Fitting a minibinder to a mixed polar and nonpolar surface

A surface that mixes oily side chains, charged groups and loop backbone poses an awkward chemical problem. Covering nonpolar atoms is generally favorable, but each polar group that loses its water needs a new partner. The site here is such a mixture, on an Activator of Hsp90 ATPase homologue 1/2-like C-terminal domain-containing protein from Actinomycetes.

Target sequence: MTTTETTAQTIRIAIRATPERVWQALTDGDVTPSYYLGFEAHYDDLTPGAPYSYTAGGGDMITGEVLEADAGRQLRSTFNGHWDPAVAELPESVVTFGIQDPFMPMPGVTVLTCRHEGLPDTEIAHHLEIGWVSILSGLKTLLETGQPMSGPRA

Starting minibinder, 63 residues: LTDKEAYKIAKKVAREYAKENGIKETIFLAHPLAAQYAVYYLKEFKKSGAKNYEKFLKKQLLN

The predicted pose of the binder on its target:
């Protein structure tokens, strides 16, 4: 008998920004390098089945296809990481960015959820969460202050 | 120096950083630190006039 197990990671934050501004930051490759580990997003088409990528250093770091794009509400896509052979060996997974109002009314505040599912129960897969923590923290800093959380040393 | 060569060098230096700082290899492999180095430091390296990218990166991060 063969059993396949997958896991999910969920990170949720609150940001003082509009849903529209959060959406732009998630999808605009001019913005993503400032918070997304230096990766430039390429969303030429935001319709189901359209390919997307994130690039750095002249190469693809993430590839996949858009599964759902509801502007200002949800971006769901497949995920294939390429920055190391050990990551590239992971099976294709799914990432969902959910953009929601806070459960209590808080003017000017948006809740952003990053859910990464379909990952194997391996140590490398679990550690991808560290990247998401950095990405979401960087996005919050950028949108609330206008400055990246980190940058090149002087 | 090509972007691919720069990425290779950055990955080597990042692995050394991980060892020196007790960072588990699985954390290093899961987190694309080398891409960050390639993006941020390659431009600075080219501006600096330095000849050895690996040595330049080590100066920026190790010790």
């Amino acid at each position: 008998m063969t059993t396949t197990e997958t896991t999910a990671q969920t990170i949720r934050i609150a940001i003082r920004a509009t849903p529209e501004r959060v959406w732009q930051a998630l999808t605009d490759g001019d913005v993503t390098p400032s918070y997304y580990l230096g990766f430039e997003a390429h969303y030429d088409d935001l319709t189901p089945g359209a390919p997307y990528s994130y690039t750095a250093g002249g190469g693809d770091m993430i590839t996949g296809e858009v599964l759902e794009a509801d502007a200002g509400r949800q971006l769901r896509s497949t995920f294939n990481g390429h920055w190391d052979p050990a990551v590239a060996e992971l099976p294709e997974s799914v990432v969902t960015f959910g953009i929601q109002d806070p459960f209590m009314p808080m003017p000017g505040v948006t809740v952003l959820t990053c859910r990464h599912e379909g990952l194997p129960d391996t140590e490398i897969a679990h550690h991808l969460e560290i990247g998401w923590v950095s990405i979401l923290s960087g996005l919050k800093t950028l949108l609330e202050t206008g400055q990246p959380m980190s940058g090149p040393r002087a | 120096l090509t972007d691919k060569e720069a990425y290779k060098i950055a990955k080597k230096v990042a692995r050394e950083y991980a060892k020196e700082n007790g960072i588990k290899e699985t954390i290093f492999l899961a987190h694309p630190l080398a891409a960050q180095y390639a993006v941020y430091y390659l431009k600075e390296f080219k501006k600096s006039g330095a000849k050895n990218y690996e040595k330049f990166l080590k100066k920026q991060l190790l010790n």

All structures and binding effects below come from computation, not measurement. Each variant is made from, and compared with, the best design so far, called the parent sequence. Replacements are always in the binder.

Problem: The starting design has no reliably modelled position on the target, so its contacts are unknown. If Q36->L, in helix 3, is the only change, does predicted binding remain the same?

Solution: Yes, about the same. Trading an amide for a hydrocarbon leaves the placement unresolved, and the parent sequence stays.

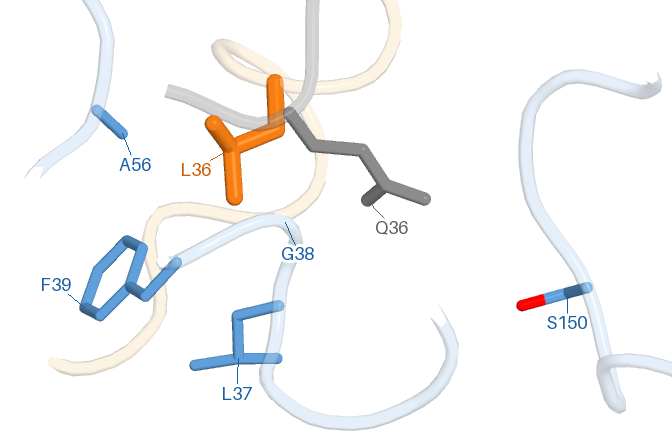
Q36->L near target L37, G38 and S150, with the old side chain gray, the new one orange and target residues blue. Throughout, dashed lines are the polar contacts of just the one model drawn; the text counts only contacts that most of the models share.

Problem: Does Q36->I, a beta-branched option at the same position, weaken or strengthen predicted binding?

Solution: Neither; it is roughly steady. The binder still has no clear placement, and isoleucine is not kept.

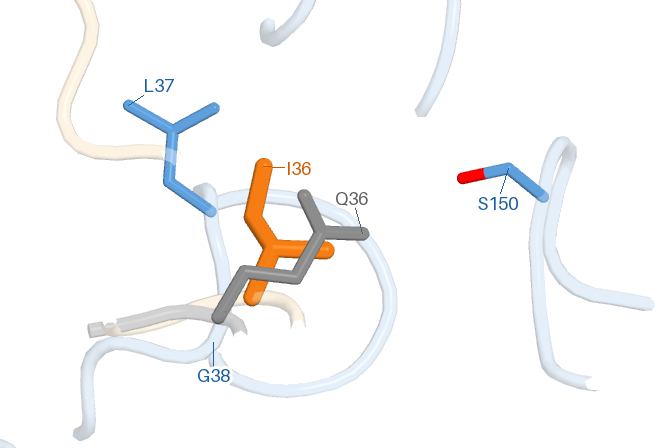
Q36->I beside target L37, G38 and S150.

Problem: A30, in helix 2, also has no known partners. Is predicted binding diminished in the A30->T variant?

Solution: Yes, diminished. Threonine generally suits helices less well than alanine, which may matter, but there is no dependable interface to inspect.

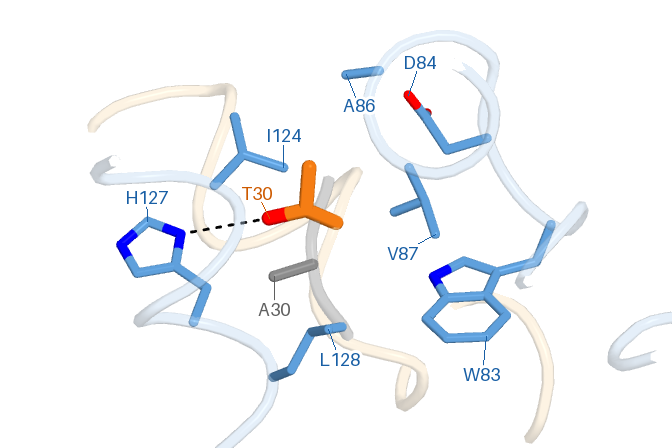
A30->T with target W83, I124 and H127.

Problem: D3->A/K11->Y/A30->I/Y41->F makes helices 1 to 3 more hydrophobic, at positions whose contacts are unknown. Does computed binding stay the same?

Solution: No, it decreases. The placement remains uncertain, so contacts cannot explain the loss.

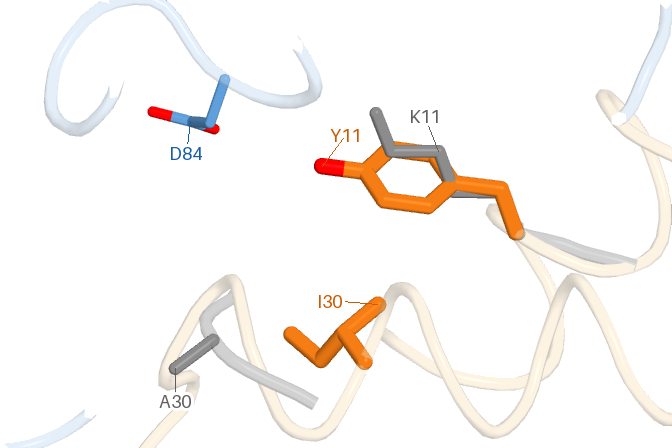
A30->I and K11->Y near target D84, with the old binder superimposed on the new pose.

Problem: Does A30->E, which swaps a methyl group for an acidic side chain, weaken or strengthen modelled binding?

Solution: It weakens it, again without a settled placement. Every larger residue tried here comes with a loss, so space may be tight, although isoleucine is not tested alone.

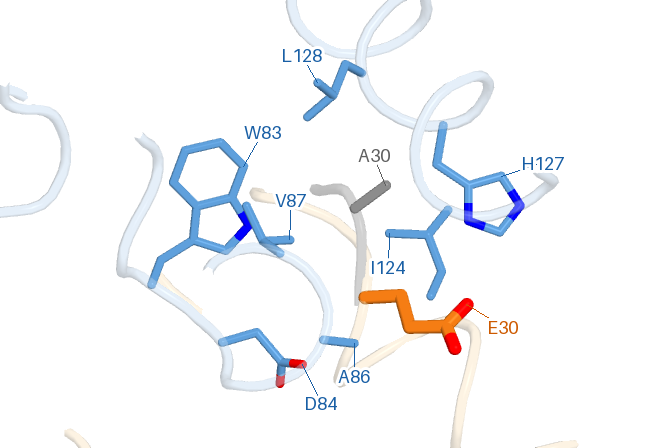
A30->E with target D84, I124 and H127.

Problem: H31->F/V39->H changes the loop after helix 2 and a position in helix 3, neither with known contacts. Is predicted binding diminished?

Solution: No, it is greatly enhanced, and this variant becomes the parent sequence. A defined complex appears, with F31 against target L37, I130, G131 and S134. H39 hydrogen bonds to the backbone of target P33 and rests against P33 and G38. The phenyl ring plausibly covers a nonpolar patch while histidine satisfies a backbone group, but their contributions cannot be separated.

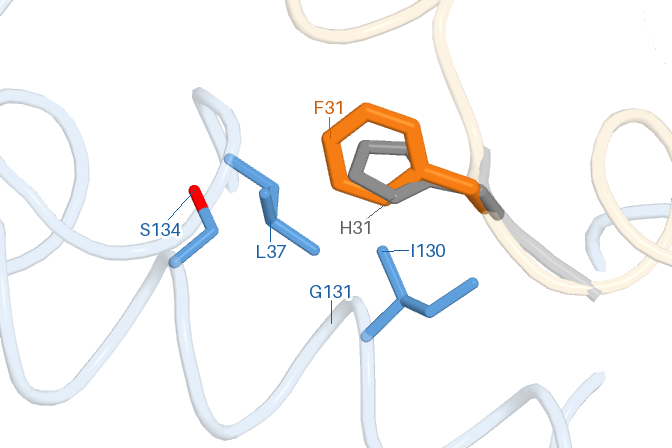
H31->F among target L37, I130, G131 and S134.

Problem: Binder D3 touches target G57, T26 hydrogen bonds to target E123 and H127, P32 nestles against target L37, F39 and W83, and H39 bonds to target P33. With D3->E/T26->G/P32->F/H39->R, does expected binding remain the same?

Solution: No, it falls sharply, and the binder can no longer be placed reliably. Losing threonine's hydroxyl, proline's rigid ring or histidine's fit could each contribute.

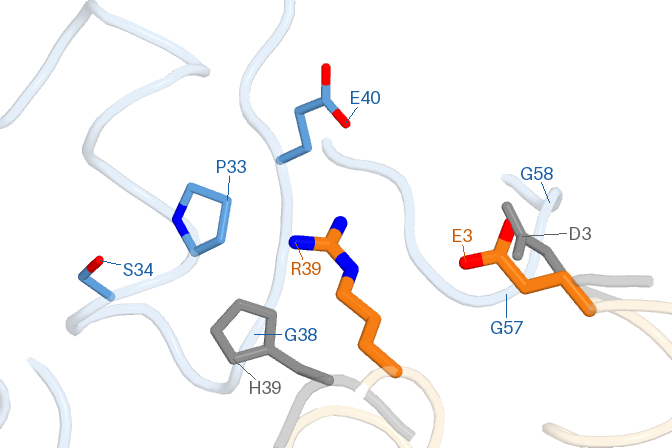
H39->R and D3->E with target P33, G38 and G57.

Problem: Binder loop residue K24 forms a salt bridge with target E123. In helix 3, A35 touches target F39, K43 has no lasting partner, and E44 meets target P152. Does K24->Q/A35->Q/K43->R/E44->R weaken or strengthen predicted binding?

Solution: It weakens it. Q24 hydrogen bonds to target E123, Q35 reaches target M61 as well as F39, R43 stays free, and R44 still meets P152. Binder Y7 loses its contact with M61, perhaps displaced by Q35, though no single cause is isolated.

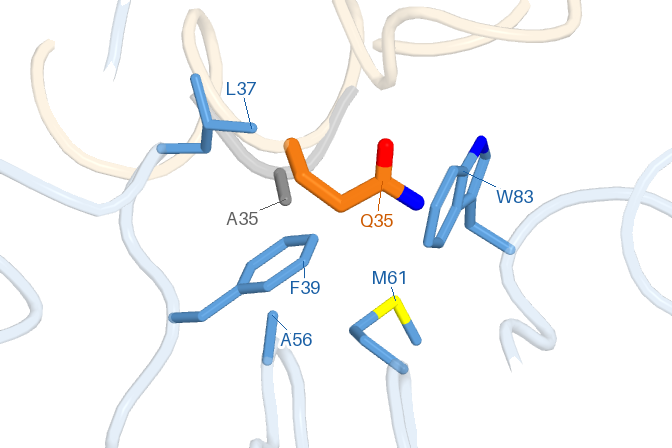
A35->Q near target F39, M61 and W83.

Problem: Binder D3 touches target G57, R15 grazes target D84, I27 lies against target H127 and I130, and Y41 leans on target P152. Is modelled binding diminished in D3->H/R15->K/I27->D/Y41->L?

Solution: Yes, severely, and no dependable complex remains. Putting aspartate's charge against the nonpolar target I130 is one plausible cause among several.

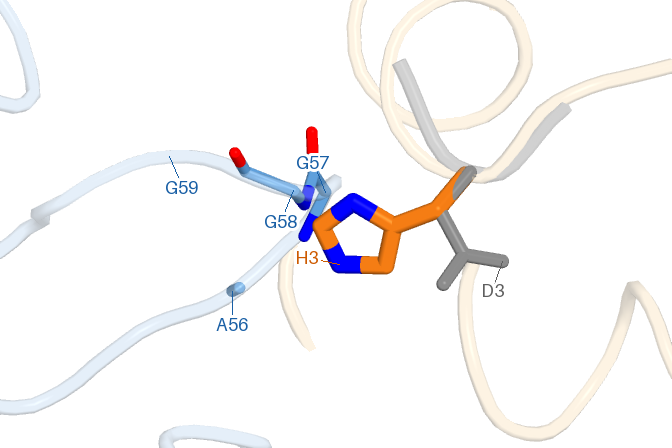
D3->H near target A56, G57 and G58, with the variant superimposed on the parent's pose.

Problem: Binder T26 bonds to target E123 and H127, P32 and A35 both touch target F39, and K47 in helix 3 has no steady partner. Does T26->R/P32->W/A35->W/K47->Q leave predicted binding the same?

Solution: No, it drops steeply, and the placement becomes uncertain. Two tryptophans may overfill a space occupied by small residues, and threonine's hydroxyl is gone too.

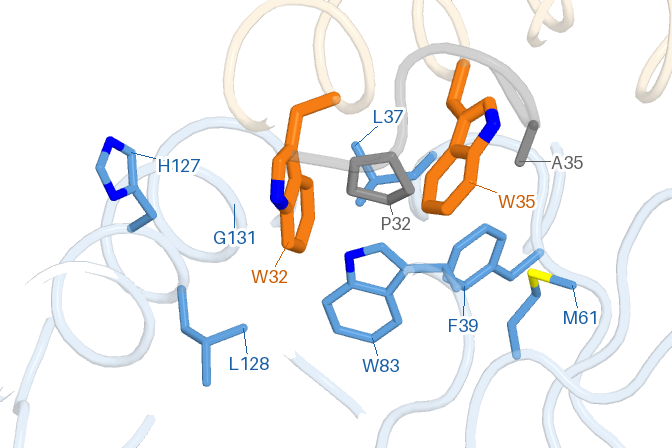
A35->W and P32->W with target L37, F39 and W83.

Problem: L29, in helix 2, hydrogen bonds through its backbone to target W83, while K43 makes no lasting contact. Does L29->N/K43->D weaken or strengthen computed binding?

Solution: It weakens it greatly, leaving no clear binding geometry. The contacts do not explain this, although both new residues are poor helix formers and might disturb the backbone.

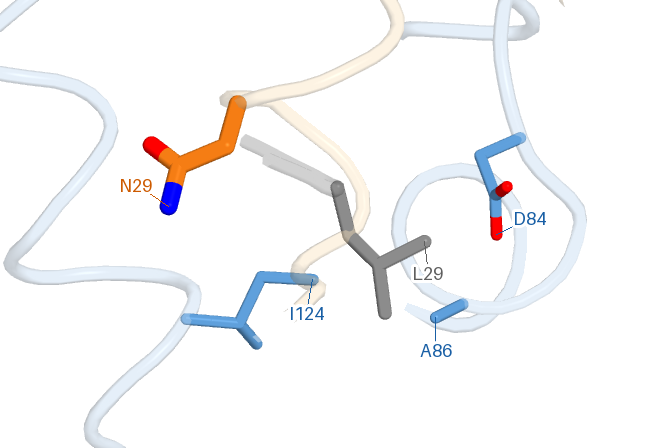
L29->N near target D84, A86 and I124, with the variant overlaid on the parent's pose.

Problem: The backbones of binder K4, L29 and Q36 hydrogen bond to target G57, W83 and L37, respectively, and P32 sits against target L37, F39 and W83. Is predicted binding diminished in K4->L/L29->F/P32->F/Q36->M?

Solution: Yes, greatly, and the binder loses its defined position. Each variant replacing P32 fares this way, which suggests that proline shapes the loop, but each carries other replacements too.

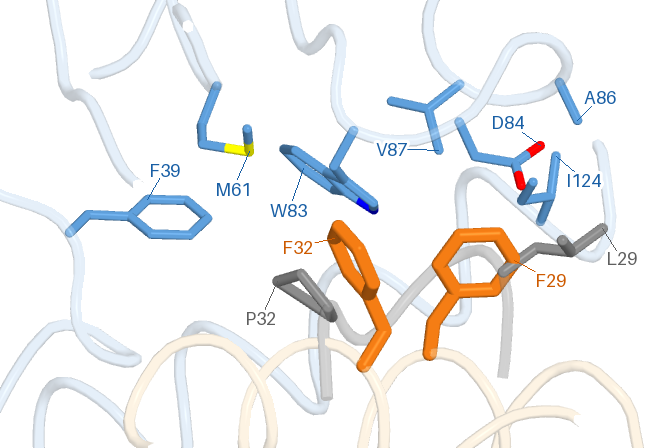
L29->F and P32->F near target F39, W83 and D84, with the variant overlaid on the parent's pose.

Problem: In helix 1, D3 touches target G57, and Y7 covers target G57 and M61. If D3->L/Y7->F is the only difference, does expected binding hold steady?

Solution: No, it decreases sharply, with no reliable placement. The acid or the tyrosine hydroxyl may matter, but the parent's contacts do not show why.

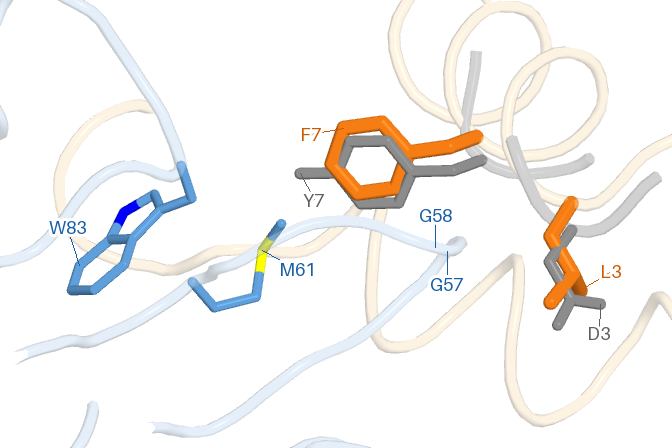
Y7->F and D3->L with target G57, M61 and W83.

Problem: Binder K24 pairs with target E123, L29 bonds to target W83, Y40 in helix 3 lies along target S150, G151 and P152, and Y53 in helix 4 has no steady partner. Does K24->P/L29->A/Y40->I/Y53->F weaken or strengthen predicted binding?

Solution: It strengthens it greatly, and all these replacements enter the parent sequence. A29 keeps the backbone bond and adds contact with target D84, I40 covers the same stretch as tyrosine, and P24 and F53 make no lasting target contact. Elsewhere, binder K11 gains a hydrogen bond to the backbone of target W83, while A35 and Q36 settle against target G38 and L37, respectively.

The salt bridge disappears, as do D3's packing and H39's hydrogen bond and contact with target G38. A stiffer loop and smaller side chains may seat the binder better overall, but the credit belongs to the group.

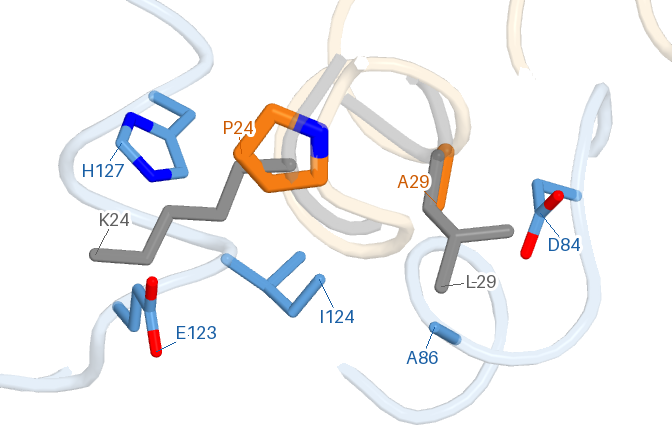
L29->A and K24->P with target D84, E123 and I124.

Problem: Binder D3 now only brushes target G57, while Y7 still covers G57 and M61. Is modelled binding diminished in D3->G/Y7->W?

Solution: Yes, diminished. W7 additionally reaches target G58, and H39 recovers its lost contacts. However, binder K11 loses its bond to target W83, and T26 and A35 part from target I124 and G38. The larger ring may shift the binder, or glycine may loosen helix 1.

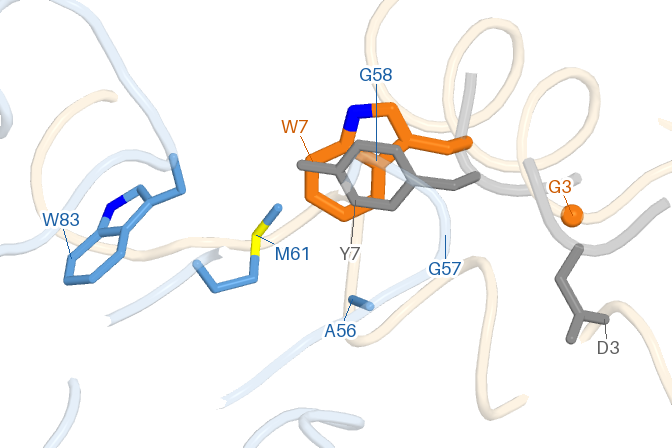
Y7->W and D3->G near target G57, G58 and M61.

Problem: Binder Q36 now rests against target L37, and their backbones share a hydrogen bond. If Q36->L is the only change to this parent sequence, does predicted binding remain the same?

Solution: No, it increases, and L36 is carried forward. Both interactions with L37 persist. Binder H39 regains its bond to target P33 and its contact with G38, while A35 leaves G38. Leucine probably makes a better nonpolar neighbor for L37. The same replacement is neutral in the starting design, presumably because it helps only once the binder is seated.

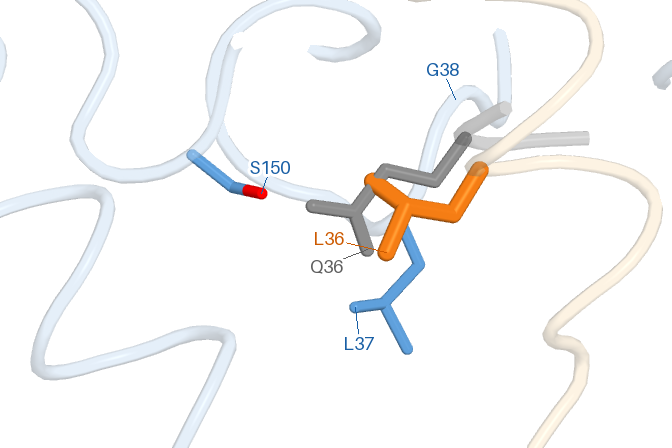
Q36->L beside target L37, G38 and S150.

Problem: Y41, in helix 3, leans on target P152. Does Y41->E weaken or strengthen computed binding?

Solution: It weakens it greatly, despite new contacts. E41 forms a salt bridge with target R153, binder Q60 hydrogen bonds to that arginine, and A30 reaches target L128. But positions 40 and 41 both lose P152, suggesting that covering this proline is worth more than polar pairings that compete with water.

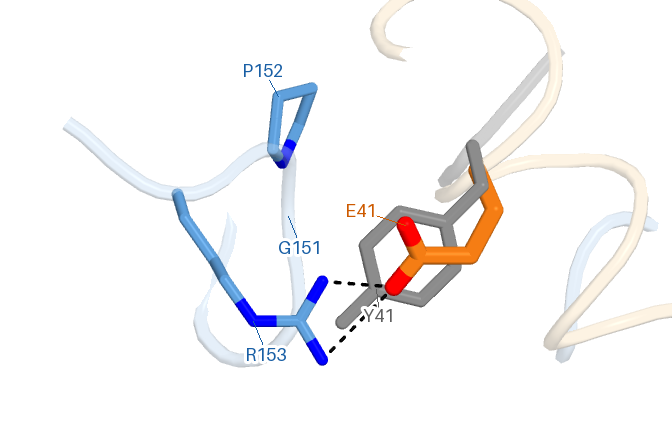
Y41->E with target G151, P152 and R153.

Problem: One helical turn along, binder E44 also touches target P152. Is predicted binding diminished in the E44->R variant?

Solution: Yes, severely, and the placement is no longer trustworthy. Repulsion from target R153 is possible. Yet R44 keeps its P152 contact in the earlier K24->Q/A35->Q/K43->R/E44->R variant, where the loss is milder, so any such penalty seems to depend on the surrounding sequence.

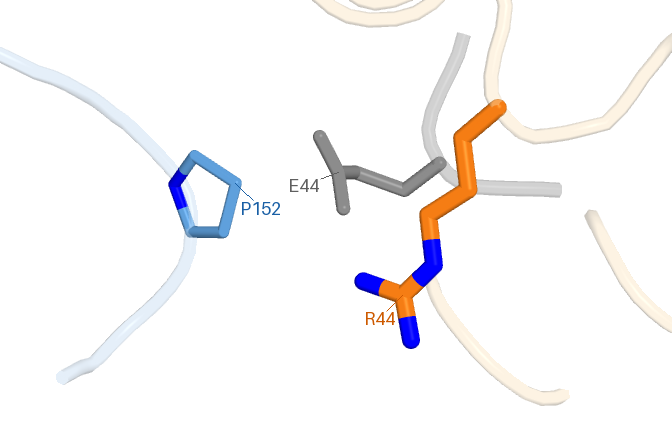
E44->R near target P152, with the variant superimposed on the parent's pose.

The best design overall is K24->P/L29->A/H31->F/Q36->L/V39->H/Y40->I/Y53->F. It is predicted to bind far better than the start, with a confidently modelled interface.

Final sequence: LTDKEAYKIAKKVAREYAKENGIPETIFAAFPLAALYAHIYLKEFKKSGAKNFEKFLKKQLLN

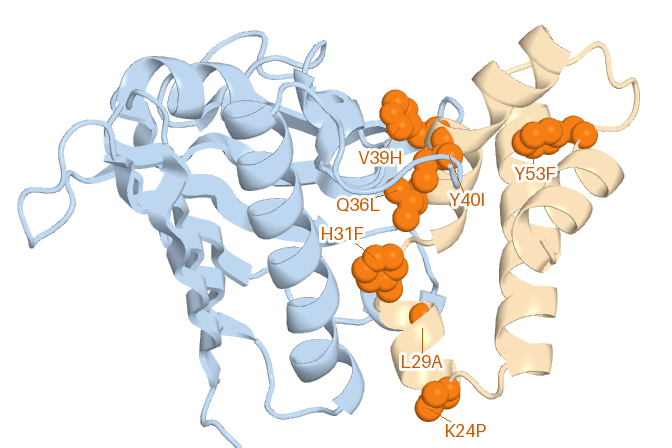
The whole final complex, with the target pale blue, the binder pale orange and side chains that differ from the start as orange spheres.

The predictions favor a nonpolar center around target L37: an aromatic ring at binder position 31 that also reaches target I130, leucine at 36, and compact P32 and A35 against target F39. Binder I27 adds nonpolar contact with target H127 and I130. On the flanks, they favor tyrosine at 7 against target G57 and M61, and I40, Y41 and E44 around target P152. Polar anchors come from binder T26 to target E123 and H127, from H39 to the backbone of target P33, and from the backbones of A29 and L36 to target W83 and L37.

Single replacements support leucine at 36, argue for keeping alanine at 30 in the starting design, and warn against glutamate at 41 and arginine at 44. Grouped replacements suggest, less firmly, avoiding bulk at 32 and 35, charge at 27, and the loss of T26 or Y7. Across this site, the predictions favor a close fit that preserves existing packing over simply adding larger side chains or another salt bridge.